User: A phenylalanine on a helix of my target sits among several residues of a designed binder. The target is a bacterial coenzyme Q-binding protein COQ10 START domain-containing protein, possibly just one domain of it.

Target sequence: MKTYYLEKIQFIDAPIEKIFDFFSKPENLKKITPEKLSFKILTPTPIVMNKGTLIDYTIRLFKIPIHWRTVITDYDPPHKFVDQQLKGPYVFWHHTHTFEEKDGGVEMIDKVSYVIPMGLLGRFMHFIWIKNDLKKIFSHREKIIDNILTNIS

Starting sequence of the 82-residue minibinder: GEEERERVRRELERVARVALRLIDEKGDQIRNFVAPNEDLQRKYGRVLRLRAAGASLDEIGAAFMDFLEAAEEHMDEIERSQ

This is the structural model for those sequences.
Amino acid sequence: MKTYYLEKIQFIDAPIEKIFDFFSKPENLKKITPEKLSFKILTPTPIVMNKGTLIDYTIRLFKIPIHWRTVITDYDPPHKFVDQQLKGPYVFWHHTHTFEEKDGGVEMIDKVSYVIPMGLLGRFMHFIWIKNDLKKIFSHREKIIDNILTNIS
Amino acid sequence: GEEERERVRRELERVARVALRLIDEKGDQIRNFVAPNEDLQRKYGRVLRLRAAGASLDEIGAAFMDFLEAAEEHMDEIERSQ
Repeated sequence: MKTYYLEKIQFIDAPIEKIFDFFSKPENLKKITPEKLSFKILTPTPIVMNKGTLIDYTIRLFKIPIHWRTVITDYDPPHKFVDQQLKGPYVFWHHTHTFEEKDGGVEMIDKVSYVIPMGLLGRFMHFIWIKNDLKKIFSHREKIIDNILTNIS
Repeated sequence: GEEERERVRRELERVARVALRLIDEKGDQIRNFVAPNEDLQRKYGRVLRLRAAGASLDEIGAAFMDFLEAAEEHMDEIERSQ
């Protein structure tokens, strides 16, 4: 099985506590997720974030709603949290969020490690479609984050 | 035996259903992928012809697997250049 990686680095001109608070509230994920994915949280809100917190939501892939369950495996405010898939479309999905104060703002790093199911067919789907779609999702997220969290927005 | 043949048939049908959705959604990207390689064009073309002829899902699935096996080298090559 091939492990794929995605890394996104973004500088945000806002206090680290404001940024961490935004990302540590799963209710806010809808605001930064492309509308075509039809992101919907199933877990009753508000959700208290800690190590061990479970979050259930749905997204739409190939026009099919897919139930995704994630667990928070590390929670170190205001610098880091980690979420990992327990149920969803991937064989494996591990997402590290880090926040570090730099140059009067915050450097945010998203690191994703993931594994695609279905062997060679899955690899081809990743090659043709999924890799670029993930890049678009994180680029969309970057634009919205700038608008929501910067001193200008 | 019969059980093994039925499992293989069901798996090929599953492959075909996913492949046909991918073709419908990303046909342009697949055409761009196969464009520099005549063998891949031929194998992909066979999948499209079987679909147009109303072939069974397991027949379409088998043709798509044949395409994927040939495509693996081309994917490896592209990934090495990145």

How do the two fit together?

Advisor: All the structures and outcomes here are computed, and none is measured. That phenylalanine is the target's F124, in a largely nonpolar helical stretch with L120, L121, R123, M125, F127 and I128. The binder covers it with helices 1 and 3, bringing L22, I30, F33, F64, F67, L68 and M75 against F124. Binder E72, D76 and E79 form salt bridges with target R123. The starting design is the first baseline, and each variant is compared with the best design so far.

User: Does the K26E+E72I variant represent an improvement in predicted binding?

Advisor: No, a large regression. On helix 1, binder K26 lies against target I128 and W129, while E26 touches and hydrogen-bonds to W129 alone. On helix 3, I72 keeps the contact with target L120 and touches R123, but cannot form the salt bridge that E72 does. Binder I78 and E79 also lose target F127. The missing charge pair may matter, though the two edits cannot be judged separately.

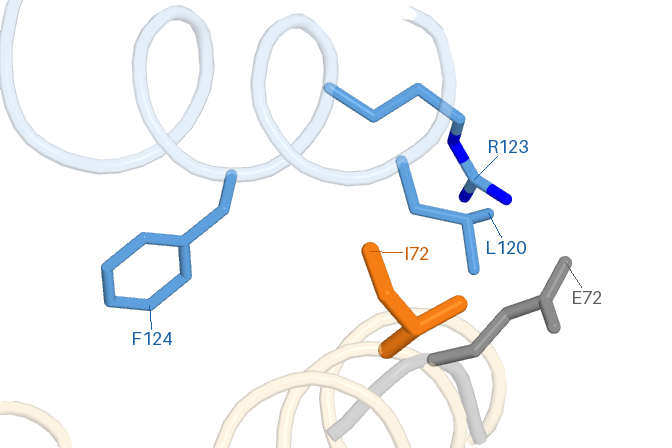
E72I beside target L120, R123 and F124, with the old side chain gray, the new one orange and target residues blue. Only one of the repeated predictions is pictured each time, with dashes for its possible hydrogen bonds; the description keeps to bonds found in a majority of the models.

User: If the E13A variant were built, would it beat the baseline?

Advisor: Probably not; they are predicted to be about even. Neither glutamate nor alanine at this helix 1 position makes lasting contact with the target, which may be why removing the charge matters so little. Binder V18 picks up target M118, to no evident benefit. E13 stays.

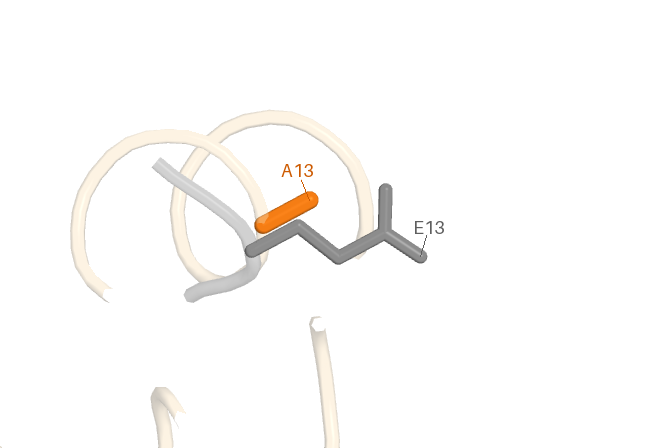
E13A, with no target residue near enough to be drawn.

User: With E69D, is binding tightened or loosened?

Advisor: Seemingly neither, in the model. This helix 3 residue only grazes target L120 in either form, and the shorter side chain keeps its charge. Elsewhere, binder E25 trades target F62 for W129 and a salt bridge with K63, and binder L22 reaches W129. These shifts bring no net gain, so the baseline stands.

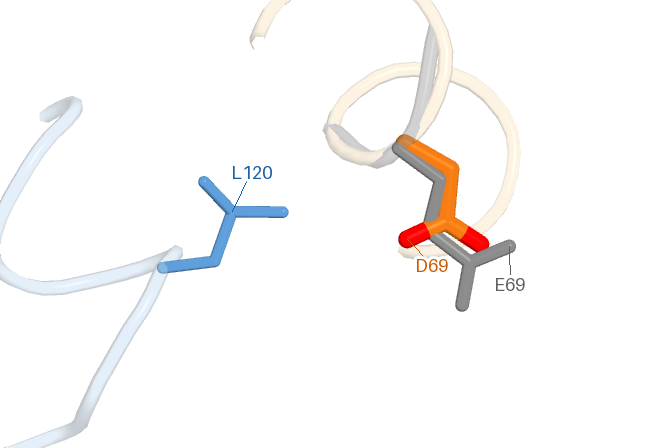
E69D next to target L120.

User: Is the K26I+I30W variant predicted to bind more strongly?

Advisor: No, it appears to bind far more weakly. In the baseline, these helix 1 residues cover target I128 and W129 (from K26) and F124 (from I30). The variant has no reliable docked structure, so its contacts are unknown. Tryptophan might be too bulky beside F124, but losing the long lysine could also contribute.

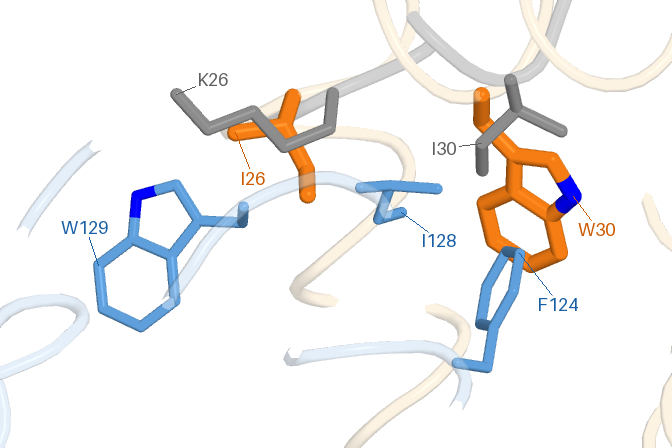
K26I+I30W with target F124, I128 and W129.

User: Assume M75D were introduced. Is binding predicted to drop?

Advisor: Yes, sharply. Binder M75, on helix 3, rests against target R123, F124 and F127, and with aspartate the model cannot place the binder with confidence. An acid near an arginine may sound attractive, but it probably replaces a flexible, nonpolar cover for two aromatic rings with a short, charged group that is costly to bury.

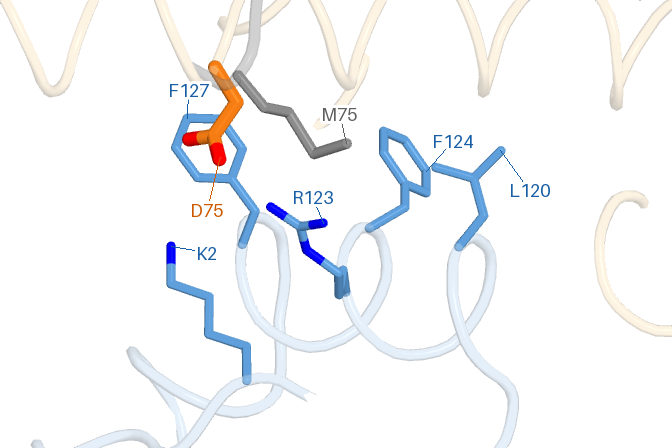
M75D among target K2, L120, R123, F124 and F127.

User: Does I78T improve predicted binding?

Advisor: Yes, it is an improvement, and becomes the baseline. Isoleucine and threonine both touch target F127 from helix 3. Threonine keeps the branched shape while being smaller and more polar, which may suit the rim of a nonpolar patch. On helix 1, binder L22 and Q29 gain target I128, while K26 loses it and V18 loses target M125. The binder may settle a little differently, but the contacts give no clear cause.

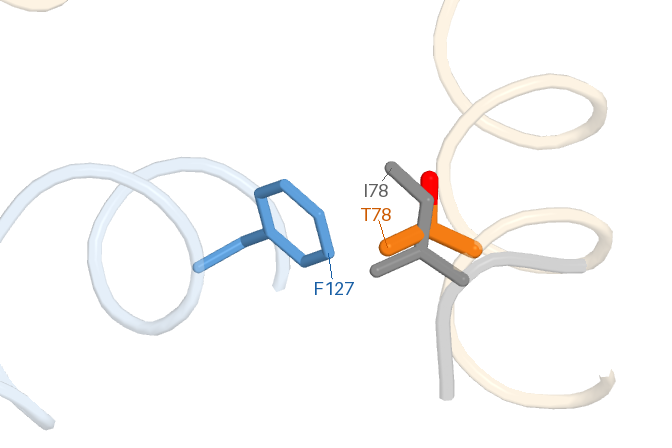
I78T beside target F127.

User: Would F67W+L68I outdo this baseline?

Advisor: Probably not; it is predicted to fall far short. Both residues are on helix 3, where F67 meets target F124, and L68 spans L120, L121 and F124. No dependable binding arrangement emerges for the variant. The edits keep the nonpolar character but enlarge one ring and move a branch point, so shape may matter here. Either edit, or both, could be responsible.

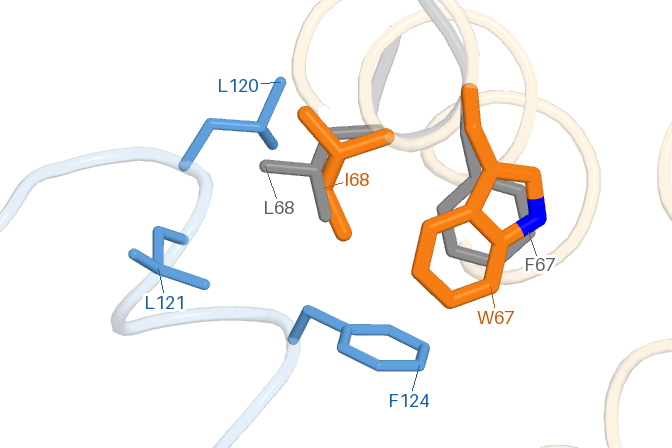
F67W+L68I facing target L120, L121 and F124.

User: Does K26F+F33Y tighten or loosen binding?

Advisor: It loosens it greatly, by the look of the prediction. In the baseline, binder K26 touches target W129, and binder F33, further along helix 1, contacts F124, F127 and I128. The variant's placement is too uncertain to read contacts from. Tyrosine could push a hydroxyl into a nonpolar cluster, or a rigid ring could fit poorly at position 26; the pairing leaves this open.

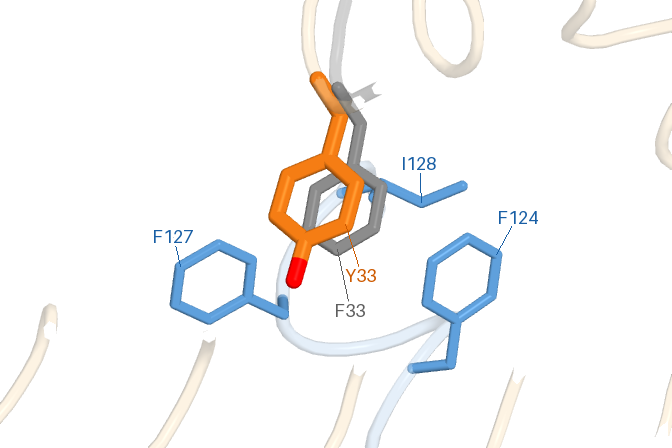
F33Y with target F124, F127 and I128.

User: Is the D76Q variant expected to bind more strongly?

Advisor: No, it is expected to bind more weakly. Binder D76, on helix 3, forms a salt bridge with target R123, whereas neutral glutamine holds no consistent contact. Binder E79 loses its bridge to R123 too, and M75 no longer touches that arginine. Binder Q29 lets go of target I128, while A71 gains F124. This suggests that the aspartate helps hold R123 where neighboring binder residues can use it, and D76 is kept.

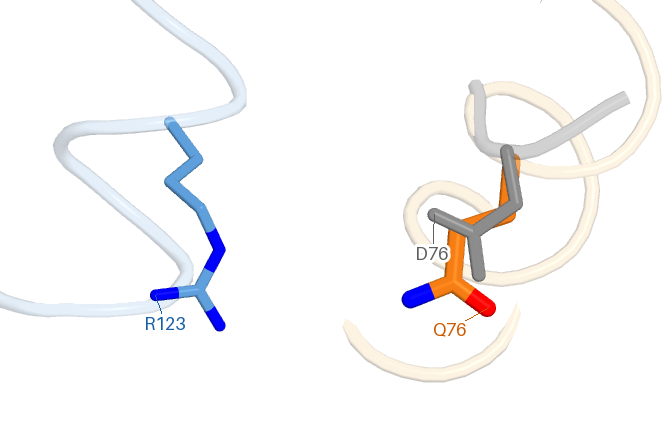
D76Q near target R123.

User: Suppose L12H+Q29N were introduced. Would predicted binding drop?

Advisor: No, it is predicted to rise, and both helix 1 edits join I78T in the baseline. Position 12 has no regular target contact as leucine or histidine. At 29, glutamine simply rests on target I128, while asparagine keeps that contact and adds a hydrogen bond to the I128 backbone. The shorter amide may be well placed to reach the main chain. That is a plausible explanation, but no variant separates it from L12H.

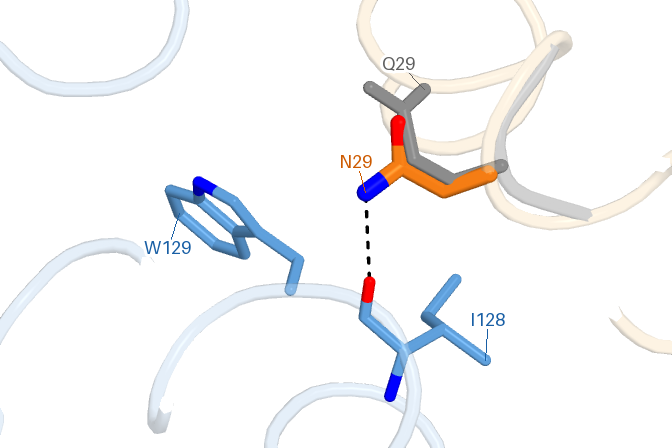
Q29N beside target I128 and W129.

User: Is R14K an improvement?

Advisor: No; predicted binding is neither better nor worse. The edit keeps a positive charge on helix 1, and neither side chain engages the target steadily, so there seems little to gain or lose. R14 remains.

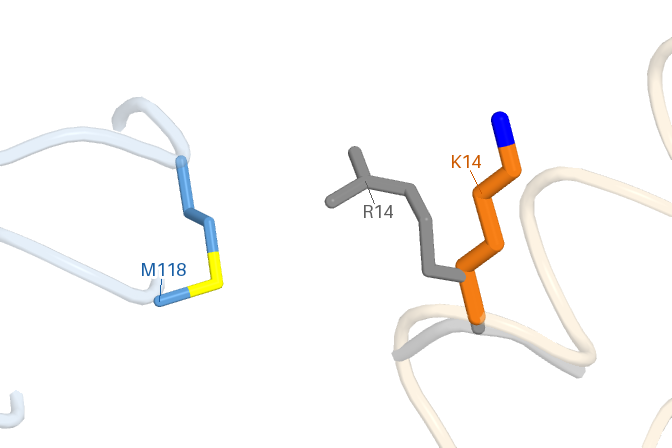
R14K with target M118.

User: If R21Y+L68Y were built, would it beat the baseline?

Advisor: Probably not; the prediction puts it far behind. Binder R21, on helix 1, lies against target F62 and I64, outside the helical stretch, while L68 sits on L120, L121 and F124. The variant yields no trustworthy complex. A broad ring with a hydroxyl may not fit the leucine's space, although the loss of R21 cannot be excluded as a cause.

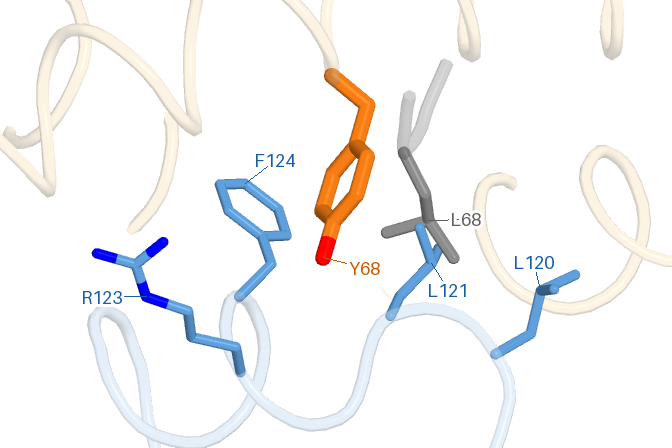
L68Y against target L120, L121, R123 and F124.

User: With F33R, is binding tighter or looser?

Advisor: Much looser, according to the model. Arginine keeps the phenylalanine's contacts with target F127 and I128 and adds a hydrogen bond to the F127 backbone, but it loses F124. Binder A71 gains F124 and H74 gains F127, while V18 loses target M118. The new hydrogen bond apparently cannot make up for removing a nonpolar ring from this aromatic cluster.

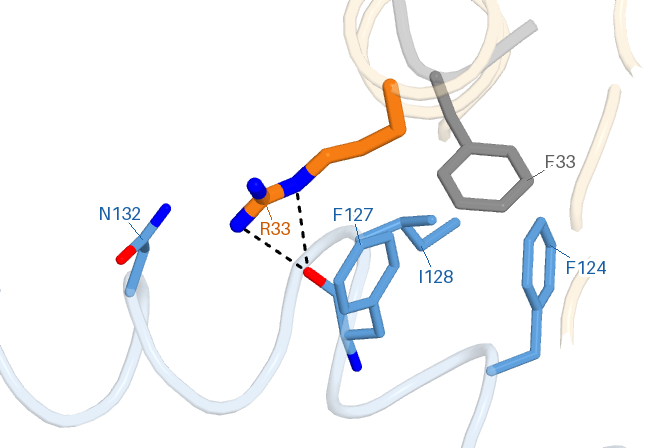
F33R among target F124, F127, I128 and N132.

User: Is I30Y predicted to bind more strongly?

Advisor: No, it appears to bind more weakly. Tyrosine touches target F124 and I128 just as binder I30 does, and binder L22 gains target F62, so the contacts do not explain the decline. A compact aliphatic side chain may simply fit better than a large ring, which would also agree with the paired variant containing I30W.

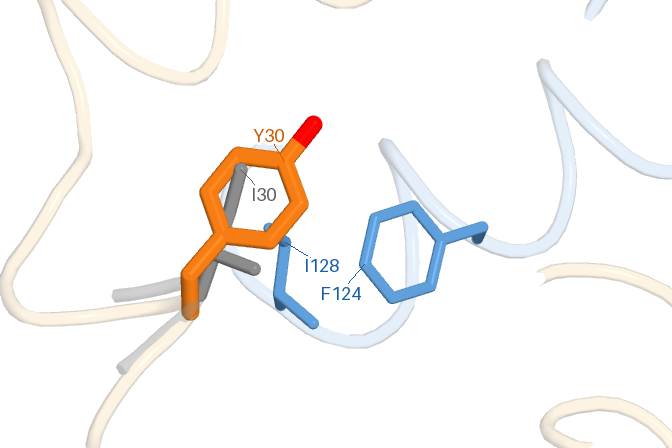
I30Y next to target F124 and I128.

User: Assume A71M were introduced. Is binding predicted to fall?

Advisor: Yes, steeply. Binder A71, on helix 3, only brushes target F124, and methionine makes fuller contact with it. However, binder E72 loses its salt bridge with target R123, V18 loses M118, and L22 trades I128 for F62. The longer side chain probably crowds the center and displaces its neighbors, so the alanine stays.

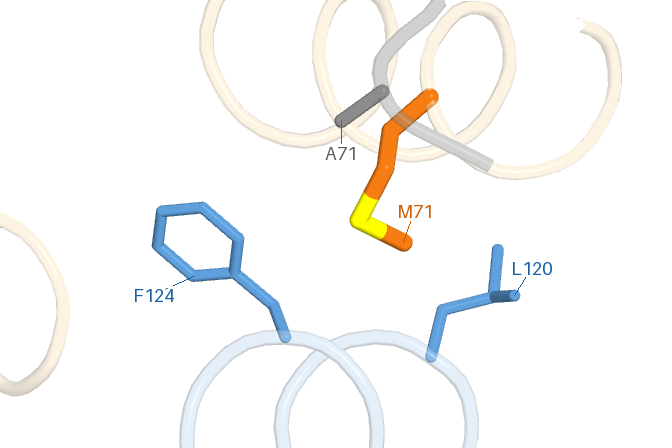
A71M facing target L120 and F124.

User: Does L68E represent an improvement in predicted binding?

Advisor: No, a large regression. Glutamate still touches target L120 and L121 but gives up the leucine's contact with F124, and it brings a charge into nonpolar surroundings. Here position 68 changes alone. Together with the paired variants containing L68I and L68Y, this suggests that both leucine's shape and its hydrophobicity suit the spot, though only the glutamate result is isolated.

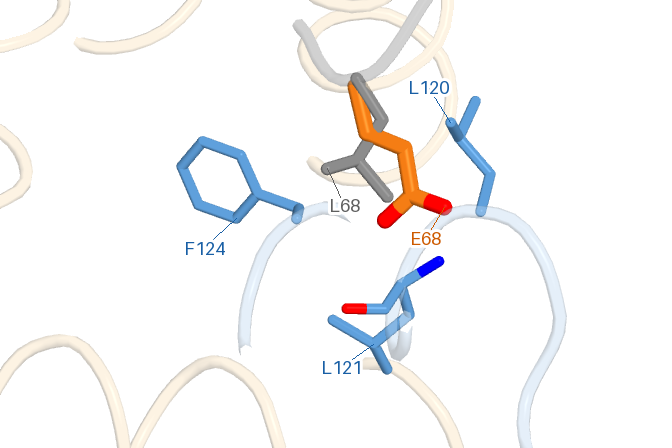
L68E beside target L120, L121 and F124.

User: Which design is best overall?

Advisor: The one carrying L12H+Q29N+I78T. It is predicted to bind far better than the starting design, and its interface is modelled with confidence.

Final sequence: GEEERERVRREHERVARVALRLIDEKGDNIRNFVAPNEDLQRKYGRVLRLRAAGASLDEIGAAFMDFLEAAEEHMDETERSQ

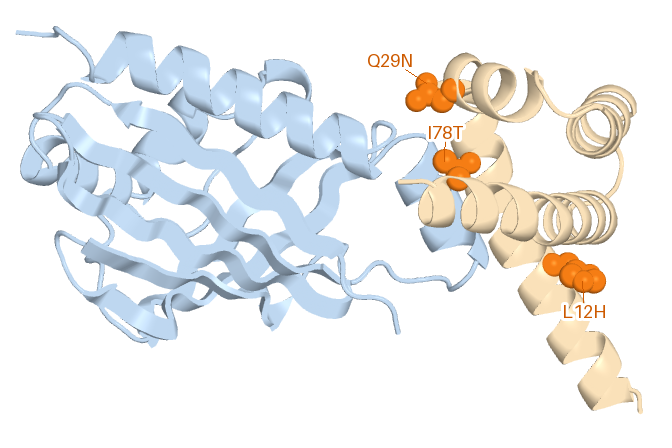
The whole final complex, with the target pale blue, the binder pale orange and the side chains that differ from the start as orange spheres.

User: What does this target want from a binder?

Advisor: The predictions favor a close-fitting nonpolar surface around target F124. Binder L22, I30, F33, F64, F67, L68 and M75 provide it, extending over target L120, L121, F127 and I128. Single edits support an aliphatic residue at 30, a phenylalanine at 33, leucine at 68, methionine at 75 and a small residue at 71.

Around that core, they favor acids at binder 72, 76 and 79 facing target R123, with the clearest evidence for D76, and threonine at 78 beside target F127. Asparagine at 29, bonded to the target's I128 backbone, is favored in combination with H12. Binder R21, E25 and K26 reach target F62, I64 and W129 between them, but their individual value is unresolved. Positions 13, 14 and 69 tolerate the edits tried.

The things to avoid are charges at binder 33, 68 or 75, extra bulk at 30 or 71, and loss of the acid at 76. In these predictions, an added contact or hydrogen bond does not pay for disturbing the fit around target F124 and R123.